Antibody variants against a Bradyrhizobium DUF6894 protein

The site on this DUF6894 domain-containing protein from Bradyrhizobium posed a problem of mixed chemistry. Acidic side chains lay among arginines, tyrosines and a few aliphatic residues, spread over helices, strands and loops. An antibody had to accommodate both kinds of charge while covering the nonpolar surface between them.

Target sequence: MRFYFDYQDSAGIILDDQGEELSDLAAARDAAMRYLAEGIRDHSPSGLTDKLSVFVRTRDVPIMTVSATIEVTAATPSGIDRKLS

Starting antibody Fv: VH: QVQLVQSGAEVKKPGASVKVSCKASGYTSPNDLIHWVRQAPGQGLEWMGRIILGVPVRKYAPRLQDRVTMTRDTSTSTVYMELSSLRSEDTAVYYCARNGEEVSSVAKYWGQGTTVTVSS VL: DVVMTQSPLSLPVTLGQPASISCKSSQSLVDDDGEIYLNWFQQRPGQSPRRLIYEASKRSSGVPDRFSGSGSGTDFTLKISRVEAEDVGVYYCMQSFETPQTFGQGTRLEIK

This is the structural model for those sequences.
Amino acid sequence: MRFYFDYQDSAGIILDDQGEELSDLAAARDAAMRYLAEGIRDHSPSGLTDKLSVFVRTRDVPIMTVSATIEVTAATPSGIDRKLS
Amino acid sequence: QVQLVQSGAEVKKPGASVKVSCKASGYTSPNDLIHWVRQAPGQGLEWMGRIILGVPVRKYAPRLQDRVTMTRDTSTSTVYMELSSLRSEDTAVYYCARNGEEVSSVAKYWGQGTTVTVSS
Amino acid sequence: DVVMTQSPLSLPVTLGQPASISCKSSQSLVDDDGEIYLNWFQQRPGQSPRRLIYEASKRSSGVPDRFSGSGSGTDFTLKISRVEAEDVGVYYCMQSFETPQTFGQGTRLEIK
């Protein structure tokens, strides 16, 4: 079965026009998780919260999405909570 | 016109690492898919892996996945292949190759090759 | 892994005569939409590989029409209708159906 892996980050979405032949949904999920992990490793901060997503589909049918959210939280002075957004 | 220009020849000792660069010029796109292929002296072609220029999508040949790392610098349209823990059998010419614009197009454009020699 | 088997491995040909190279894959290279993931490359002595054929039968731009590819499923053929001196080199088939992508062993074409 041929699966397509579209990648999205804060810069936008890039569609997979090549695809990859894989044996089953578990293989497709494992590939998507690997691509997501590589995205996290390569990530350049654009703000305090970013979301990375890999959309898995056949040519025409959505199958699954894997996502990660990256948050940067500053250490705060004792007794004070604040959000950095 | 698309051109792929690779870094120069390297001589390494066993156990070292090598990093080969491949710079694309002409039209480039975030979807540009770059393969790395090597050829040992007198031998055939071996696919090592692929990387997409604009996104962190990588696939490595299972035989090499523990030793190969492919990276990119989108600002210079350059990809890199690093092979660690070098052995004498890694002596080869290393090629980068870029897919074409056609559907299902594979390795239309090739770099000039980079000779890597691993000797004790 | 998909195993790609070429024959013959050595192909001496008289100048001006046809040549034919076979490539067999250990599994089908055709997807559900009928796309065929078989490619042919030529490597002249001392040069980088050059893509001749993609999708089993489509010539790359700049490739002379004396080169033709055919086949589907697991059996593929590259033909040269009239061999010229510049055709000397090694010819590789390659599957791009799945990773790791794999090449045949190569066919060395020589003028006898």

Residues were numbered sequentially along each chain, with antibody positions labelled heavy or light. Computation, not experiment, supplied every structure and every verdict on whether binding rose, fell or held steady.

In the starting model, heavy CDR-H2 lay against target Y7, I14 and Y35 and formed salt bridges with target E20, E38 and D42. Heavy N99 hydrogen-bonded to target Q18, and the light chain met target R2, E21 and R59. This design was the initial lead, and each round edited the current lead and was compared with it.

Round 1 tested heavy V57I + light Y37Q. The CDR-H2 valine had rested on target Y35, and the CDR-L1 tyrosine had lain against target R2 and hydrogen-bonded to it. Computed binding went down, and the edits were dropped. The variant could not be placed reliably on the target, leaving its contacts unknown. Glutamine can form hydrogen bonds, but may have been a poor substitute for a flat ring beside arginine.

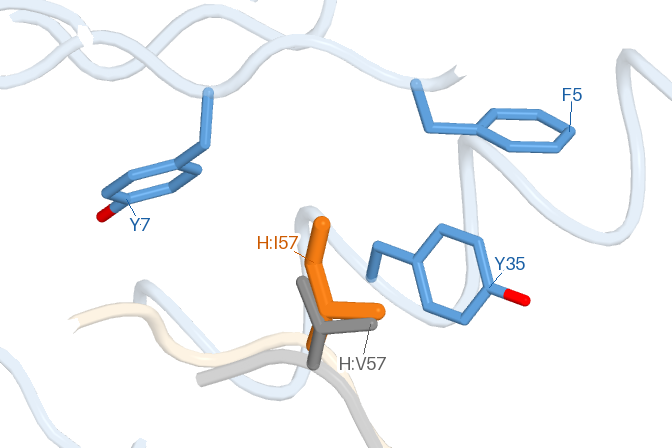
Heavy V57I is shown with target F5, Y7 and Y35, with the old side chain gray, the new one orange and the target's residues blue. In every panel, a dashed line is a polar contact in that particular model; some don't hold up in repeat predictions, and the text doesn't count them.

Round 2 combined heavy R58N + light D33E. The CDR-H2 arginine had formed salt bridges with target E38 and D42, and the CDR-L1 aspartate with target R59. The pair came out behind in the prediction and was set aside. No dependable model of the complex emerged. Removing a positive charge from beside an acidic helix was a plausible cost, although the longer glutamate might also have fitted poorly.

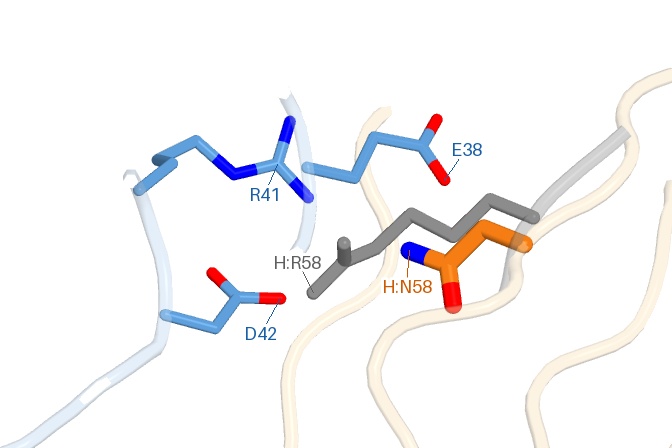
Heavy R58N is shown with target E38, R41 and D42.

Round 3 made light D31W + light F97Y. The CDR-L1 aspartate had only grazed target R2 and E21, while the CDR-L3 phenylalanine had leaned on that glutamate and made a backbone hydrogen bond to the arginine. The modelled interface deteriorated, so the starting design remained the current lead. The new contacts were uncertain, but both edits added bulk and may have crowded this corner.

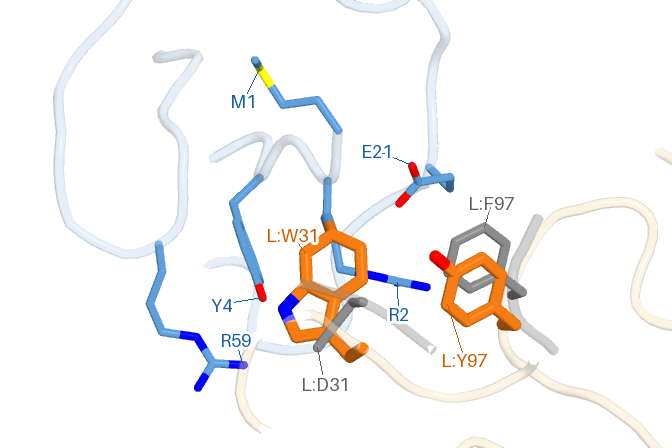
Light D31W + light F97Y is shown with target M1, R2, Y4, E21 and R59.

Round 4 introduced heavy V103R + light Q101Y, in CDR-H3 and CDR-L3, where neither old residue had touched the target consistently. Computed binding went up, and this variant became the current lead. The tyrosine brushed target Q18, while the arginine sat near target R59, a normally repulsive pairing, so their own contacts did not explain the gain. Elsewhere, heavy P30 settled against target I14 and light E35 formed a salt bridge with target R59, suggesting an indirect benefit.

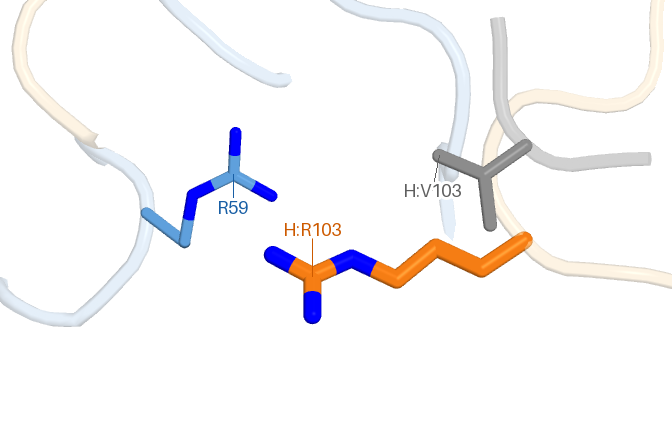
Heavy V103R is shown with target R59.

Round 5 tried light D33V + light F97L. The aspartate had paired with target R59, and the phenylalanine had contacted target E21 and, through its backbone, target R2. This variant fell behind in the prediction and was discarded. Its position on the target was unresolved. Valine cannot form a salt bridge and leucine lacks an aromatic face, so either loss could have mattered.

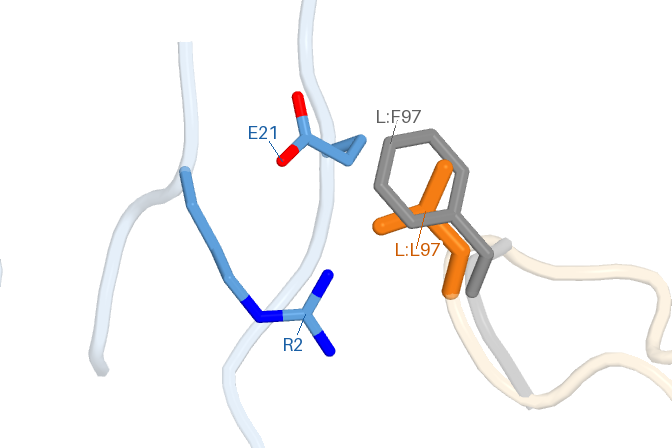
Light F97L is shown with target R2 and E21.

Round 6 brought in heavy P30R + light E35D. The CDR-H1 proline had touched target I14, and the CDR-L1 glutamate had paired with target R59. The modelled interface improved, and both edits were carried forward. The arginine still touched target I14 and added a salt bridge to target D9, while the shorter aspartate kept the bridge to target R59. Heavy S105 also gained a backbone hydrogen bond to target Q18. Arginine's nonpolar stem and charged tip probably suited this target loop, though neither edit was tested alone.

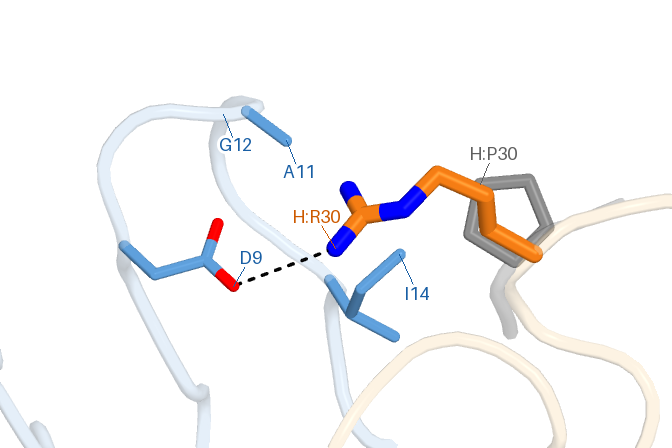
Heavy P30R is shown with target D9, A11, G12 and I14.

Round 7 tested heavy R30P + heavy S104L. The arginine had spanned target D9 and I14, and the CDR-H3 serine had skimmed target D17 and Q18. Computed binding dropped, and the current lead stayed. Proline retained the contact with target I14 but no salt bridge, and leucine scarcely reached target D17. The lost charge pair was a likely cause, with a greasy side chain on polar ground another possibility.

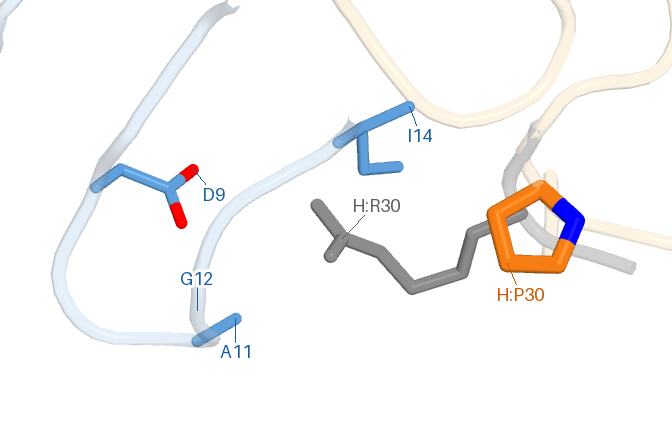
Heavy R30P is shown with target D9, A11, G12 and I14.

Round 8 paired heavy K59F + light Y37E. The CDR-H2 lysine had formed a salt bridge with target E20 near target R34, and the tyrosine had held target R2. Computed binding went down sharply, and neither edit was kept. There was no trustworthy structure to inspect. Glutamate might have been expected to attract the target's arginine, but any such benefit was apparently outweighed when both the tyrosine ring and the lysine charge were removed.

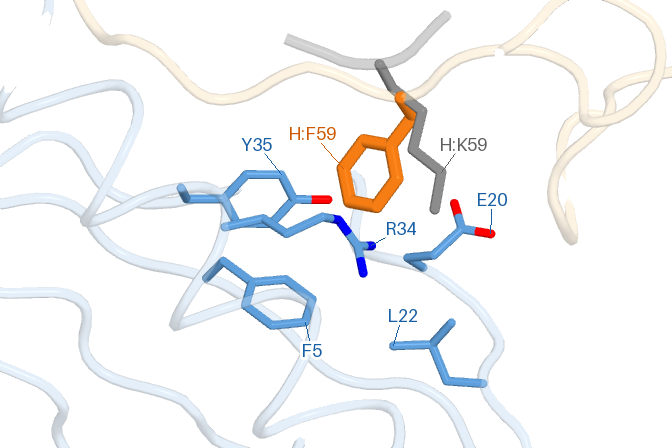
Heavy K59F is shown with target F5, E20, L22, R34 and Y35.

Round 9 changed neighbours in CDR-H2 with heavy P56N + heavy V57Y. The proline had nestled among target Y7, E38, G39 and D42, and the valine against target Y35. The variant came out behind in the prediction and went no further. Tyrosine still met target Y35, but asparagine gave up the proline's broad contact and engaged only target D42, with a hydrogen bond. Among other shifts, heavy R72 in the framework lost its salt bridge to that aspartate. Proline's rigid, compact shape may have been worth more than the new bond.

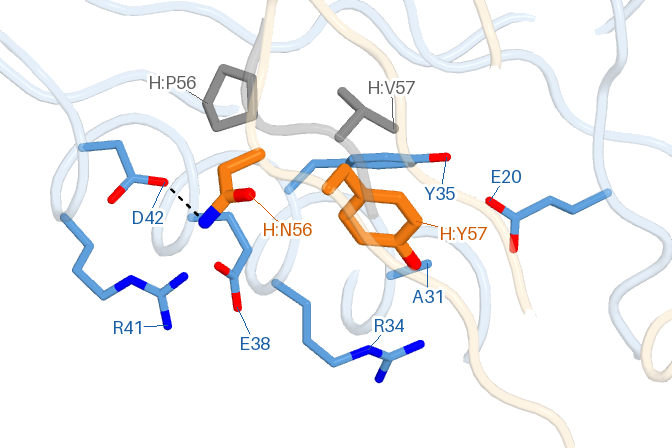
Heavy P56N + heavy V57Y is shown with target residues including R34, Y35, E38 and D42.

Round 10 made heavy R30H + light S96H. The arginine had engaged target D9 and I14, while the CDR-L3 serine had made only glancing contact with target R2. The modelled interface deteriorated, leaving the current lead in place. Light H96 hydrogen-bonded to target Q18, but heavy H30 kept only target I14, and heavy R72 lost its bridge to target D42. Histidine is shorter than arginine and mostly neutral, so the result again suggested a value in pairing with target D9.

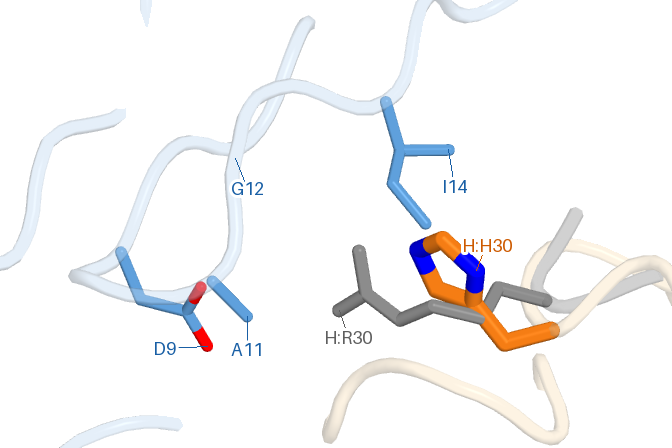
Heavy R30H is shown with target D9, A11, G12 and I14.

Round 11 examined heavy R58H + light D33F. The arginine had bridged target E38 and D42 close to target R41, and the aspartate had paired with target R59. Computed binding fell, and the edits were abandoned. Histidine lay against target E38 and phenylalanine against target R59, but neither formed a salt bridge. Simple contact seemed unable to replace complementary charge.

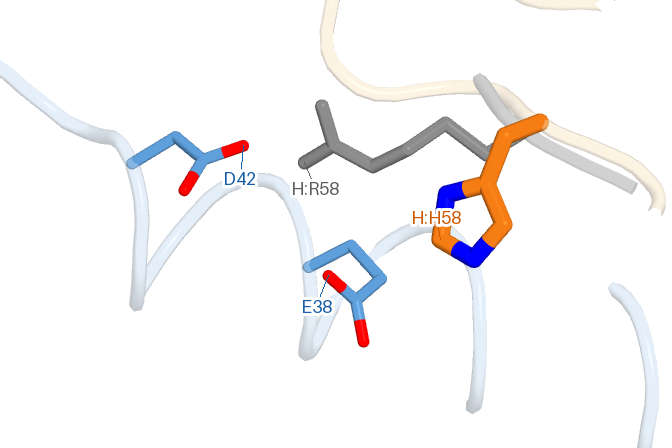
Heavy R58H is shown with target E38 and D42.

Round 12 tested heavy V55S alone, at a CDR-H2 valine that had sat against target Y7 and I14. It came out far ahead in the prediction and became the current lead. Serine kept both neighbours. Heavy L33 and R50 closed onto target Q18, and heavy R50 hydrogen-bonded to the backbone of target G19, while heavy N31 and S105 lost contacts. The smaller side chain may have let the surrounding loops seat better.

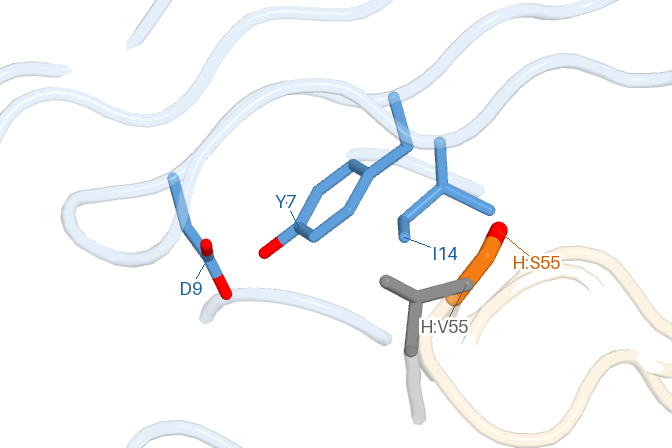
Heavy V55S is shown with target Y7, D9 and I14.

Round 13 combined heavy L33Y + heavy K59L. The CDR-H1 leucine had touched target Q18, and the lysine had paired with target E20. Computed binding went down, and the pair was dropped. Tyrosine added hydrogen bonds to target D16 and the backbone of target D17, while the new leucine touched target E20 without a salt bridge. Heavy R50 and N99 lost their hold on the target's Q18–G19 segment. The new bonds apparently failed to repay those losses.

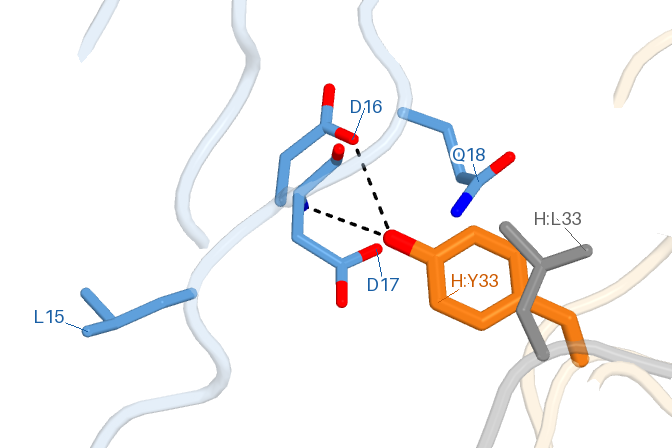
Heavy L33Y is shown with target L15, D16, D17 and Q18.

Round 14 tried heavy V57I by itself, where valine had rested on target Y35. Computed binding was essentially unchanged, and the valine stayed. Isoleucine met the same tyrosine, and gains and losses elsewhere seemed to cancel. This pointed to light Y37Q as the likelier liability in round 1, although the surrounding design had since changed.

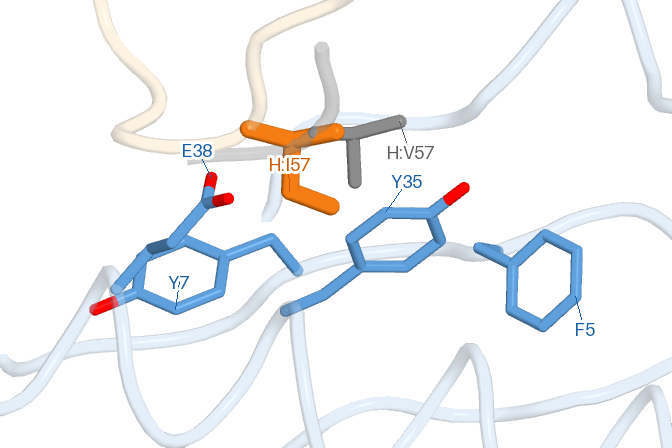
Heavy V57I is shown with target F5, Y7, Y35 and E38.

Round 15 introduced heavy G54I, at a CDR-H2 glycine that had lightly brushed target Y7 and I14. The modelled interface deteriorated badly, and the edit was rejected. Isoleucine pressed against target I14, while heavy R30 lost both that residue and its bridge to target D9. Heavy R50 exchanged contact with target Q18 for a bridge to target E20. The branched side chain probably displaced heavy R30 or distorted a turn that needed glycine's flexibility.

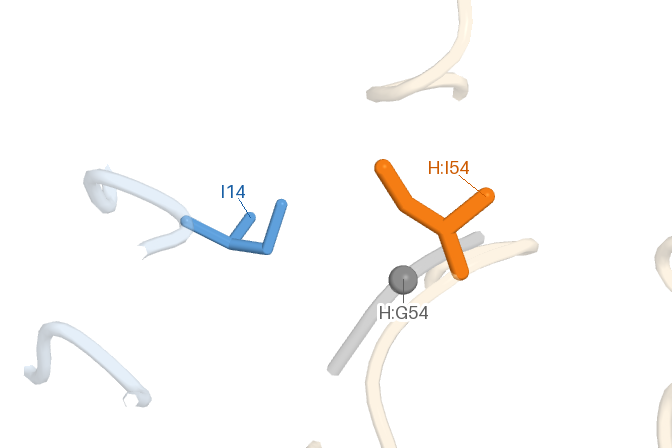
Heavy G54I is shown with target I14.

The best design overall came from round 12 and carried heavy P30R + V55S + V103R and light E35D + Q101Y. It came out far ahead of the start in the prediction, with moderate confidence in its modelled interface.

Final antibody Fv: VH: QVQLVQSGAEVKKPGASVKVSCKASGYTSRNDLIHWVRQAPGQGLEWMGRIILGSPVRKYAPRLQDRVTMTRDTSTSTVYMELSSLRSEDTAVYYCARNGEERSSVAKYWGQGTTVTVSS VL: DVVMTQSPLSLPVTLGQPASISCKSSQSLVDDDGDIYLNWFQQRPGQSPRRLIYEASKRSSGVPDRFSGSGSGTDFTLKISRVEAEDVGVYYCMQSFETPYTFGQGTRLEIK

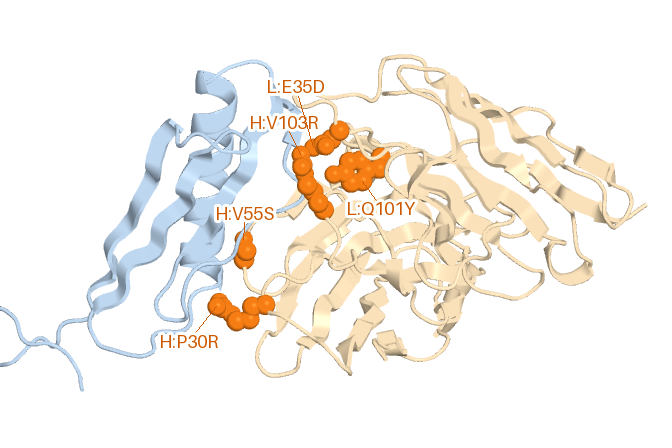
The whole final complex is shown with the target pale blue, the antibody pale orange and the side chains that differ from the start as orange spheres.

The predictions favored a binder that matched charge locally. That meant arginine at heavy 30 for target D9, arginines at heavy 58 and 72 for the acidic helix, lysine at heavy 59 for target E20, and aspartates at light 33 and 35 for target R59. They also favored a compact CDR-H2 against target Y7, I14 and Y35, with glycine at heavy 54, serine at 55, proline at 56, and valine or isoleucine at 57. Aromatic light Y37 and F97 covered target R2 and E21, while heavy L33, R50 and N99 and light Y101 surrounded target Q18.

The changes to avoid, by these predictions, were adding bulk at heavy 54 or 55, neutralizing the paired charges, replacing light Y37 or F97, and gaining new hydrogen bonds at the expense of established contacts. Only the preferences at heavy 54, 55 and 57 rested on single edits, and the rest were inferred from paired edits and modelled contacts.